The target, a bacterial cupin: MGRTHQPGQSEFKATLPENIDWKPFPAFPSSVRLAVVVGQPAEAAPYVIRVKVPSGVKLMPHSHPEDRVYTVISGIFYIGLGDQFDGGKLQAYPPGSVIVLPGDTSHFHWAKSGEYVTQVTAIGPLGLEYLDPNDDPRNRGDHRGDRD

The starting design, a 94-residue minibinder: MSREYSDEELVELLREALREAKEAAGTKDLKGNLLLQEVKRAIREQTGGKIRPKVYSMPDGSSMYVVKYEGETYRFDDPEEFIEKLRELLRRRR

Structure prediction before any mutation:
């Protein structure tokens, strides 16, 4: 019986914070950055990503098919549950917090107290569906004009 | 579009919505995505929640098509396979 490893986990590897490859993610506002740290999120296999959200930016209600574990790396992560953005439902989580978000759970979040960075650990494929198509940055043309 | 649709109408509207949404990707034209939202709603409502289609965006820009039927989950990367599974489930739930 041969030993097998998950994709991207067959060798010892370390990624220093300064080497994280931040890129835009089309389904998020154009100023948000996402970095794939482990694996390939489009595959049905473990992945680790980081998401950096600039001060003041909101991610409007959306859901994912996969279960997720969030770790707050820096800043304060405000997240709330529901189908409509409601600042009164936000809960604040400081660095070091770990949050389980089951798949198919509508949620929203906001960089209310400055930039935050979260890490997400999950089993892919990573998917995203906005509850309101008008909230999807891809439908608003936000990335076509490159505004950050 | 809050009227009732036949099974064939739902399938054809879904096909049209997926095509329009793909063609309008990255633009301000919401027609396809709004039609897709309405068709998904109609399917859920007309089947009493038994059939629940979902269309997820993936990080590489591609789509993942999912239909949930009575606790089972069917996943596709090909929209035609998704549409055909939906046609089968609409017929089977009768």
């Amino acid at each position: 019986m041969g030993r097998t490893h998950q994709p991207g986990q067959s060798e010892f590897k370390a990624t220093l914070p300064e080497n994280i490859d931040w890129k835009p993610f089309p389904a998020f506002p154009s100023s948000v950055r996402l970095a794939v740290v482990v694996g390939q999120p489009a595959e049905a296999a473990p992945y680790v990503i980081r998401v950096k959200v600039p001060s003041g930016v909101k991610l409007m209600p959306h859901s994912h098919p996969e279960d997720r574990v969030y770790t707050v790396i820096s800043g304060i992560f405000y997240i709330g549950l529901g189908d409509q953005f409601d600042g009164g439902k936000l809960q604040a989580y400081p660095p070091g917090s770990v949050i389980v978000l089951p798949g198919d759970t509508s949620h929203f979040h906001w960089a209310k107290s400055g930039e935050y960075v979260t890490q997400v650990t999950a089993i892919g494929p990573l998917g995203l569906e906005y509850l309101d198509p008008n909230d999807d940055p891809r439908n608003r043309g936000d990335h076509r004009g490159d505004r950050d | 579009m809050s009227r009732e649709y036949s099974d064939e109408e739902l399938v054809e509207l879904l096909r049209e919505a997926l095509r329009e949404a793909k063609e309008a990707a990255g633009t301000k034209d919401l027609k396809g995505n709004l039609l897709l939202q309405e068709v998904k709603r109609a399917i859920r409502e007309q089947t009493g929640g038994k059939i629940r289609p979902k269309v997820y965006s993936m990080p590489d820009g591609s789509s993942m098509y999912v239909v949930k039927y009575e606790g089972e989950t069917y996943r596709f990367d090909d929209p035609e396979e998704f549409i055909e599974k939906l046609r089968e489930l609409l017929r089977r739930r009768r």

The site is built mostly from target loops. The binder's first strand runs alongside target Leu128 and Glu129, hydrogen-bonding through its backbone, while binder Tyr56 lies against target His64 and Pro65 and reaches Asp104. The loop after that strand meets target Phe25 and Leu126, and the binder's second helix faces target Pro133 and Asn139. All structures and binding effects described here are computed, not measured.

Each mutant is made from the best design so far, called the template, and compared with it.

## Mutant 1: position 40

The replacement p.Lys40Asn is predicted to be unfavorable for binding. Lys40, on the binder's second helix, forms a salt bridge with target Glu129. A shorter, neutral asparagine cannot keep that charge pair, which probably explains the loss, although the mutant has no reliable pose to inspect.

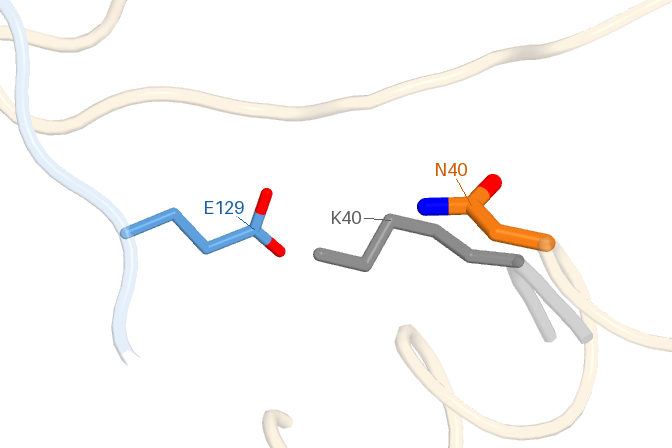
Close-up of p.Lys40Asn with target Glu129, showing the old side chain in gray, the new in orange and the target in blue. Only one of the repeated predictions is pictured each time, with dashes for its possible hydrogen bonds; the discussion ignores those that don't recur across predictions.

## Mutant 2: positions 55 and 60

Think of p.Val55Trp with p.Asp60Glu as a downgrade to predicted binding. Binder Val55 bonds to target Glu129 through its backbone, and loop residue Asp60 only grazes target Ala42. A bulky indole might disturb the first strand, but the mutant's placement is uncertain and the two effects cannot be separated.

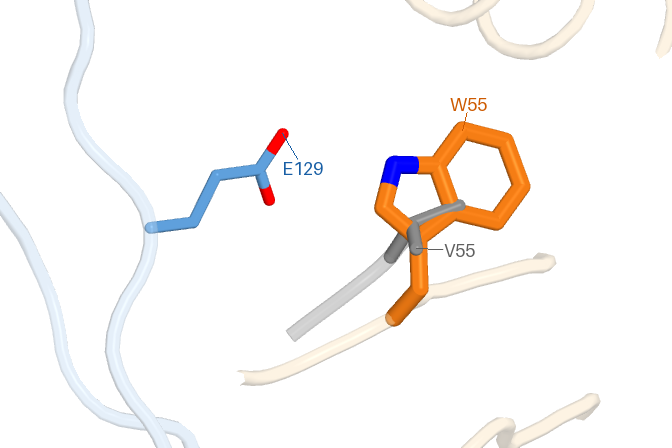
The p.Val55Trp replacement with target Glu129.

## Mutant 3: positions 28 and 64

In this model, p.Lys28His with p.Met64Ile appears to leave the binder worse at binding. Lys28, in a binder loop, brushes target Asn139 and Arg140, while Met64, on the second strand, rests against target Pro65 and Pro125. No dependable complex emerges, so the cause stays open.

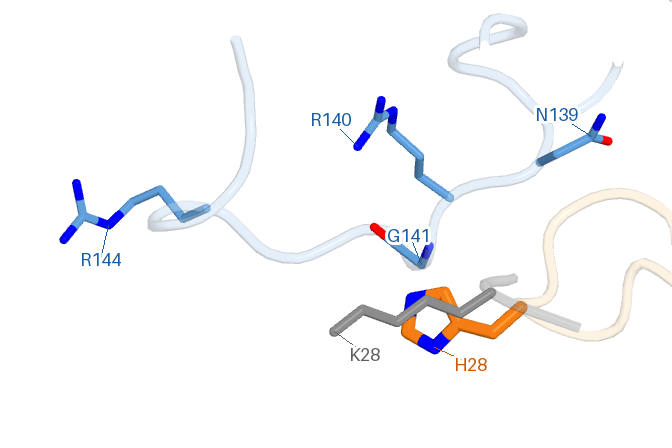
The p.Lys28His replacement with target Asn139, Arg140, Gly141 and Arg144.

## Mutant 4: positions 27 and 64

Judged against the template, the computed effect of p.Thr27Ala with p.Met64Arg is a reduction in binding. Binder Thr27 only skims the target from Arg138 to Gly141, and arginine adds charge where Met64 meets two target prolines. Without a trustworthy pose, neither change can be blamed. The starting design remains the template.

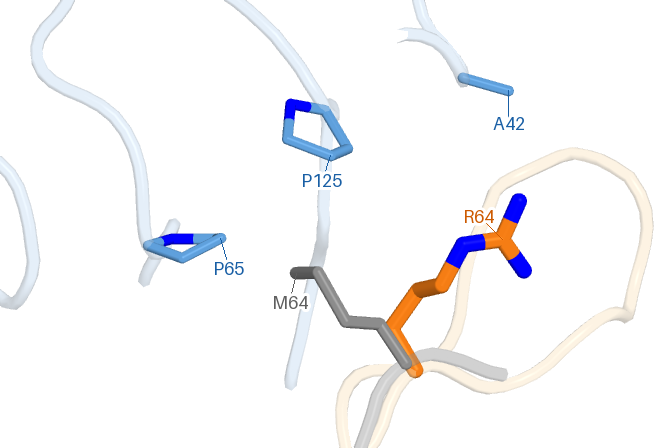
The p.Met64Arg replacement, laid onto the template's pose, with target Ala42, Pro65 and Pro125.

## Mutant 5: position 57

Of the template and the p.Ser57Arg mutant, the better predicted binder is the mutant, by far. Both residues pair the first strand's backbone with that of target Leu128. Serine also hydrogen-bonds to target Arg138, whereas arginine lies against Arg138 and bonds to Asn139. The longer reach apparently outweighs the cost of bringing two positive charges together.

Binder Leu30, Asn33 and Met58 also gain contacts with target Asn134, Pro133 and Gly127, respectively. This mutant becomes the template.

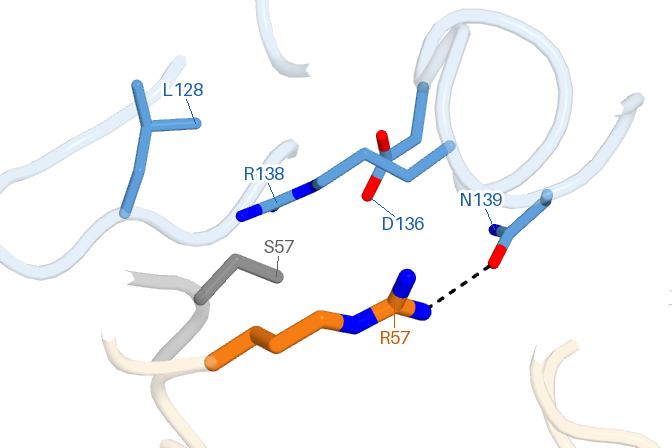
The p.Ser57Arg replacement with target Leu128, Asp136, Arg138 and Asn139.

## Mutant 6: positions 33 and 73

Together, p.Asn33Ile and p.Thr73Asn are computed to be strongly unfavorable for binding. Asn33, on the binder's second helix, touches target Pro133 and hydrogen-bonds to Asn139, while third-strand Thr73 hardly reaches target Asp104. Isoleucine's side chain cannot supply that hydrogen bond, a plausible cause, but the paired change and an uncertain pose leave it unproven.

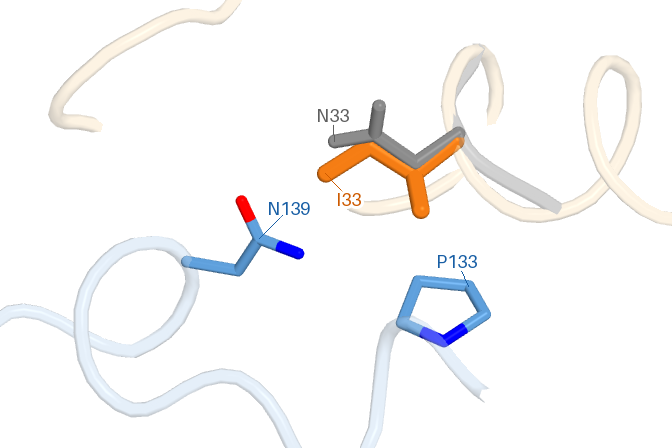
The p.Asn33Ile replacement, laid onto the template's pose, with target Pro133 and Asn139.

## Mutant 7: position 57

Think of p.Arg57Leu as a large downgrade to modelled binding. Leucine keeps the backbone bond to target Leu128 and the contact with Arg138, and adds one with target Ala27, but the bond to Asn139 is gone. The binder shifts: its Lys54 and Tyr56 lose their hold on target Asp104, and Tyr56 leaves target Ser63. Hydrophobic packing alone seems a poor substitute for arginine's polar tip.

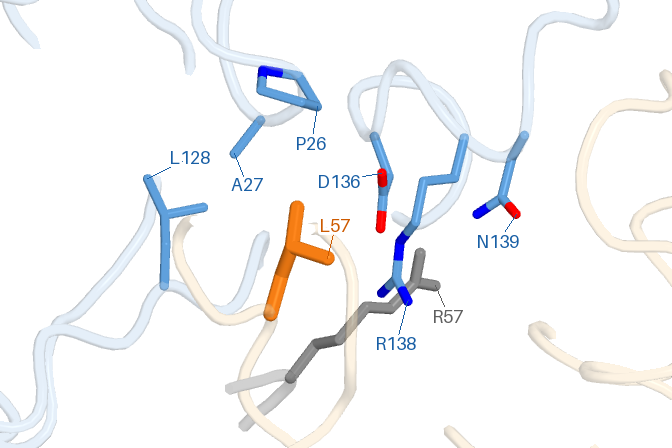
The p.Arg57Leu replacement with target Ala27, Leu128, Arg138 and Asn139.

## Mutant 8: positions 33 and 54

In the model, p.Asn33Gln with p.Lys54Arg appears to leave the binder better at binding. Gln33 preserves the contacts with target Pro133 and Asn139. On the first strand, where Lys54 simply rests on target Asp104, arginine also touches target Ser63 and hydrogen-bonds to Ser106 and the Asp104 backbone.

A guanidinium group, with several donors, suits this polar patch and may be the main contributor, though neither replacement is tested alone. Both enter the template.

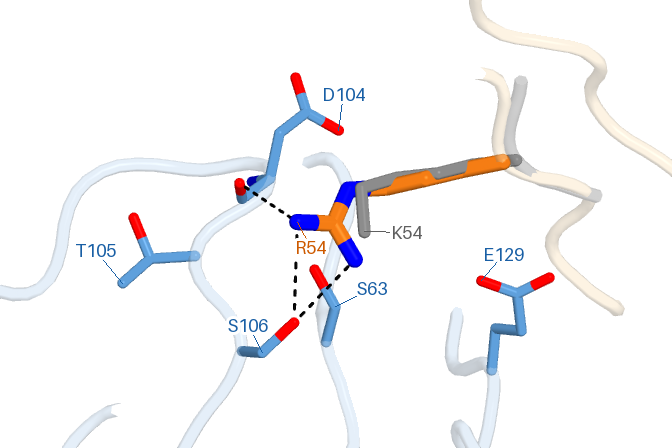
The p.Lys54Arg replacement with target Ser63, Asp104, Ser106 and Glu129.

## Mutant 9: positions 59 and 64

Against the template, the predicted effect of p.Pro59Val with p.Met64Lys is an improvement in binding. Binder Pro59 contacts target Ala42 and Leu126. Valine keeps both, adds target Phe25 and makes a backbone hydrogen bond with Leu126, plausibly using the amide hydrogen that proline lacks.

Lys64 gives up methionine's contact with target Pro65 and finds no steady partner. Elsewhere, binder Arg54 gains a salt bridge to target Glu129, and the Arg57 backbone bonds to target Arg138. The contacts point toward valine without isolating it, and both replacements are carried forward.

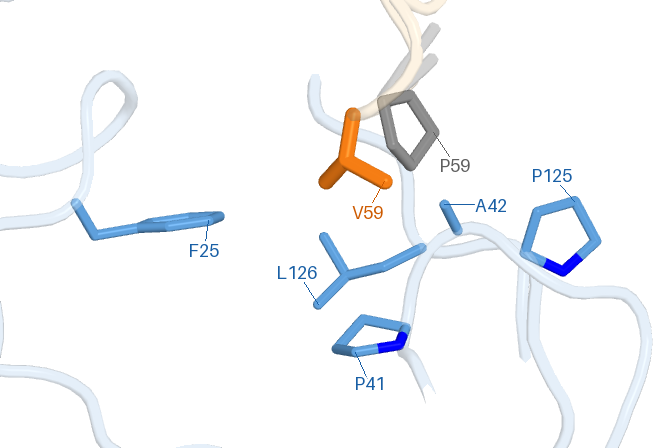
The p.Pro59Val replacement with target Phe25, Ala42 and Leu126.

## Mutant 10: positions 59 and 75

Between the template and the mutant carrying p.Val59Ala and p.Arg75Ile, the template is expected to bind far better. Ala59 retains the backbone bond to target Leu126 but no longer reaches Phe25. On the third strand, Ile75 forfeits arginine's salt bridge to target Asp104, and binder Arg54 loses its bridge to Glu129. Binder Lys68 now touches Asp104, apparently too little to offset the lost packing and charge pairs.

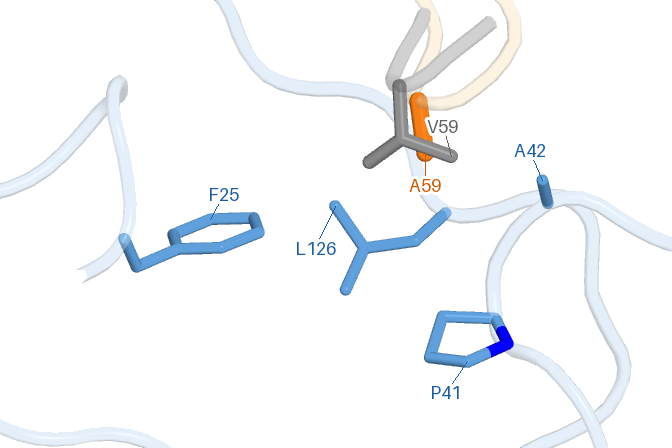
The p.Val59Ala replacement with target Phe25, Pro41, Ala42 and Leu126.

## Mutant 11: positions 37 and 57

The pair p.Gln37Leu and p.Arg57His is predicted to be very unfavorable for binding. Leu37, on the second helix, still meets target Pro133 but lacks glutamine's bond to the Leu131 backbone. His57 keeps only the backbone pairing with target Leu128, letting go of Arg138 and Asn139. Binder Arg44 gains a salt bridge to target Asp83, while Arg54 loses its bridge to Glu129. Lost polar contacts at either replaced position could be responsible.

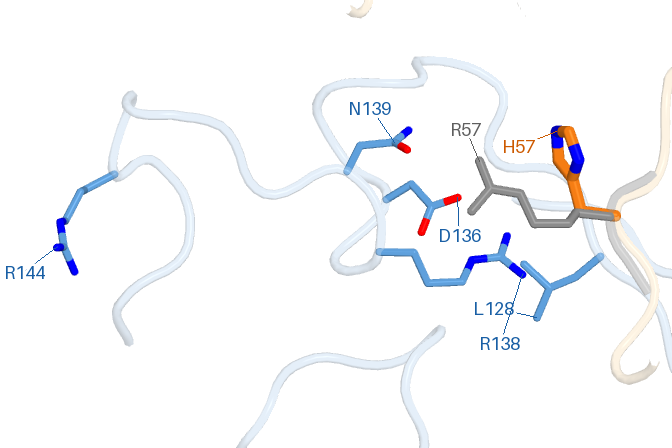
The p.Arg57His replacement with target Leu128, Asp136, Arg138 and Asn139.

## Mutant 12: positions 28 and 30

Think of p.Lys28Ala with p.Leu30Met as roughly neutral for predicted binding. Binder position 28 stays at the fringe of the interface. Met30 keeps leucine's contacts with target Asn134 and Asn139 and adds Pro133, but binder Leu34 leaves that proline and Gln33 loses its bond to Asn139. Gains and losses may simply cancel, and the template is unchanged.

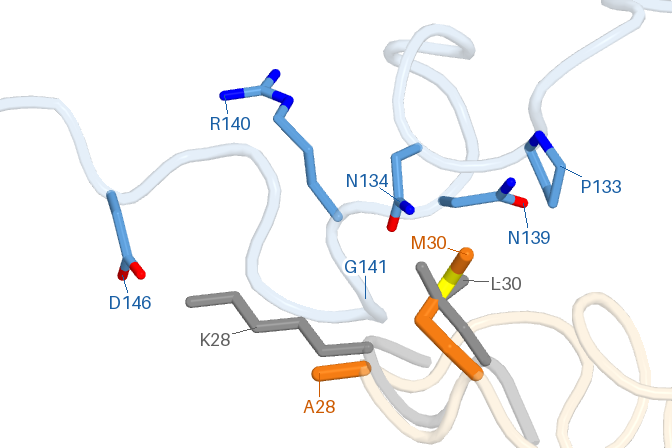
The p.Leu30Met and p.Lys28Ala replacements with target Pro133, Asn134, Asn139 and Gly141.

## Mutant 13: positions 27 and 75

As modelled, p.Thr27Trp with p.Arg75Met appears to weaken binding. Despite its size, binder Trp27 only brushes target Asn139, as threonine does. Met75 exchanges the salt bridge to target Asp104 for a glancing contact with Pro65, and binder Leu30 trades target Asn139 for Pro133. The missing charge is a likely cause, consistent with mutant 10, though neither mutant isolates it.

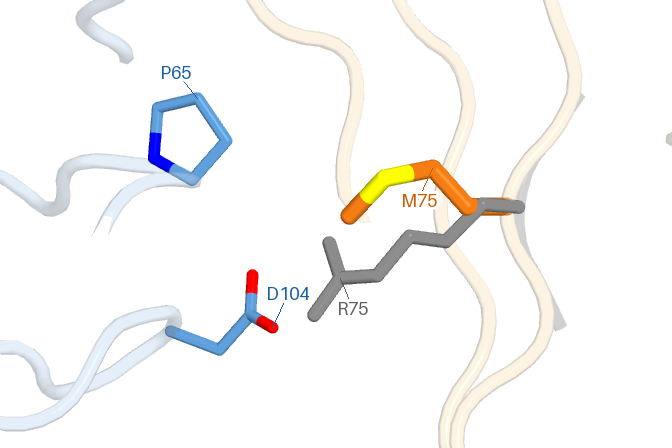
The p.Arg75Met replacement with target Pro65 and Asp104.

## Mutant 14: positions 37 and 58

Relative to the template, the computed effect of p.Gln37His with p.Met58Val is a large reduction in binding. His37 reproduces glutamine's contacts with target Leu131 and Pro133. On the first strand, Met58 spans target Pro65, Pro125 and Gly127, while the shorter valine reaches only Pro125.

Binder Gln33 also loses its bond to target Asn139, and Arg52 its salt bridge to target Asp83. New loop contacts with target Pro41 and Ala42 seem not to compensate for this wider loosening.

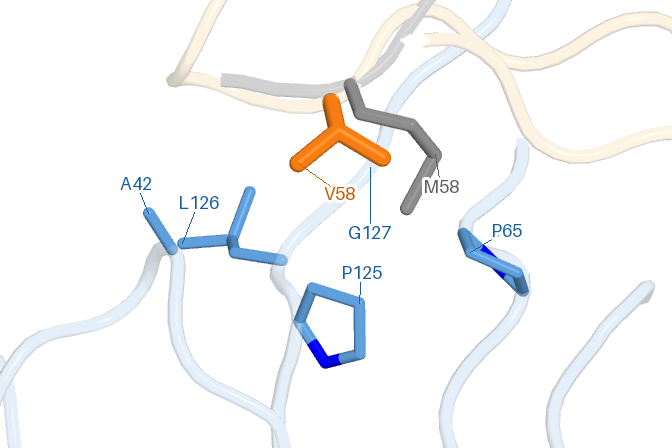
The p.Met58Val replacement with target Pro65, Pro125 and Gly127.

## Mutant 15: positions 33 and 57

Of the template and the mutant with p.Gln33Phe and p.Arg57Val, the template is much the better predicted binder. Phe33 lies against target Pro133 and Asn139, and Val57 keeps its backbone bonds to target Leu128 and Arg138. Neither side chain can hydrogen-bond to Asn139 as its predecessor does, which suggests that this target amide needs polar partners.

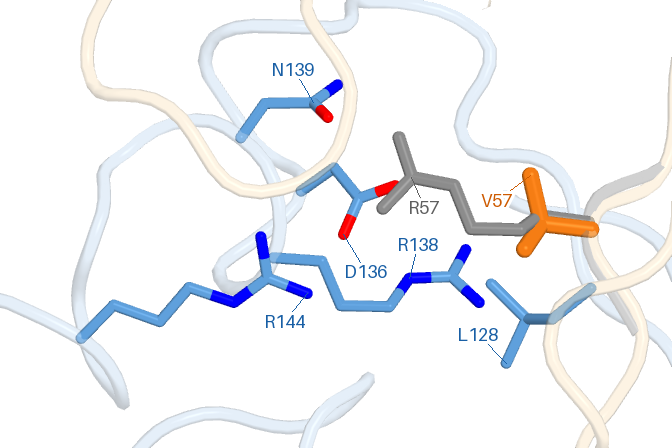
The p.Arg57Val replacement with target Leu128, Arg138 and Asn139.

## Mutant 16: positions 56 and 58

Combining p.Tyr56Ala and p.Met58Leu is highly unfavorable for predicted binding. Binder Tyr56 nestles among target Ser63, His64, Pro65, Leu128 and Glu129, hydrogen-bonding to Ser63, Asp104 and the His64 backbone. Alanine retains only the Pro65 contact, and Leu58, like valine, reaches only target Pro125. Binder Val66 and Lys68 pick up contacts with target Asp104, but probably cannot make up for so much lost surface. Each replacement's share is unknown.

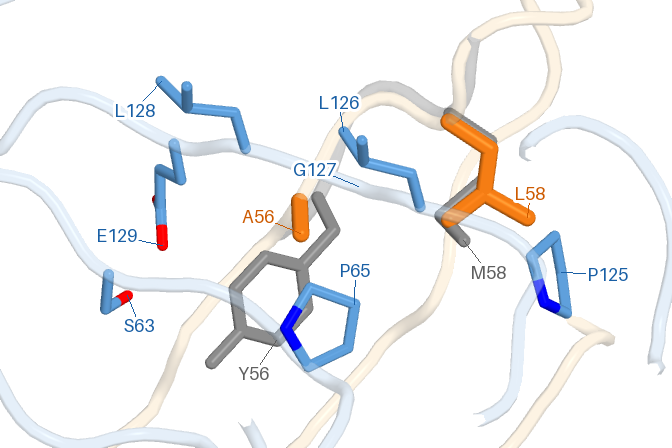
The p.Tyr56Ala and p.Met58Leu replacements with target Ser63, Pro65, Pro125, Leu128 and Glu129.

## What the predictions favor

The best design is mutant 9, predicted to bind far better than the start. It carries p.Asn33Gln, p.Lys54Arg, p.Ser57Arg, p.Pro59Val and p.Met64Lys, and its interface is modelled with confidence.

Its sequence: MSREYSDEELVELLREALREAKEAAGTKDLKGQLLLQEVKRAIREQTGGKIRPRVYRMVDGSSKYVVKYEGETYRFDDPEEFIEKLRELLRRRR

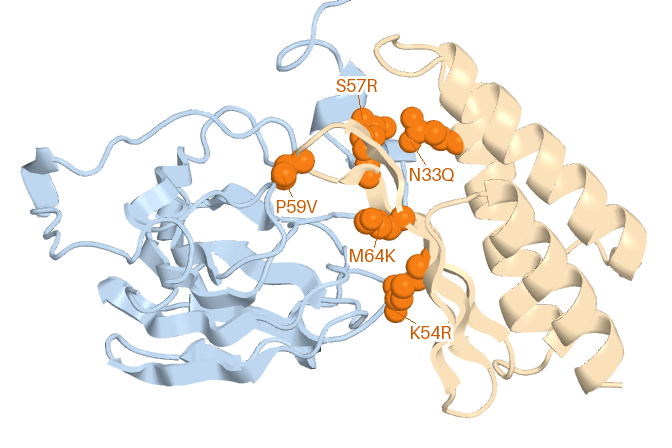
The whole final complex, with the target pale blue, the binder pale orange and side chains that differ from the start as orange spheres.

The predictions favor a binder strand and adjoining loop whose backbone bonds to target Leu126, Leu128 and Glu129. The clearest side-chain preference is arginine at binder position 57, long enough to lie along target Arg138 and bond to Asn139. Lys40, opposite target Glu129, is also supported by a single replacement.

The other preferences rest on paired changes. On the strand, they are arginine at 54 for the polar patch around target Asp104, tyrosine at 56 for both packing and hydrogen bonds, and a long, flexible methionine at 58. Valine at 59 offers a backbone amide and enough bulk to reach target Phe25. Glutamines at 33 and 37 supply the helix's hydrogen bonds, and Arg75 pairs with target Asp104. Binder positions 28 and 30 tolerate at least some change, and 64 need not touch the target.

The predictions argue against removing the positive charges at 40 and 75, shortening the side chains at 56, 58 and 59, or placing purely hydrophobic residues at 33 and 57, where target Asn139 offers hydrogen bonds.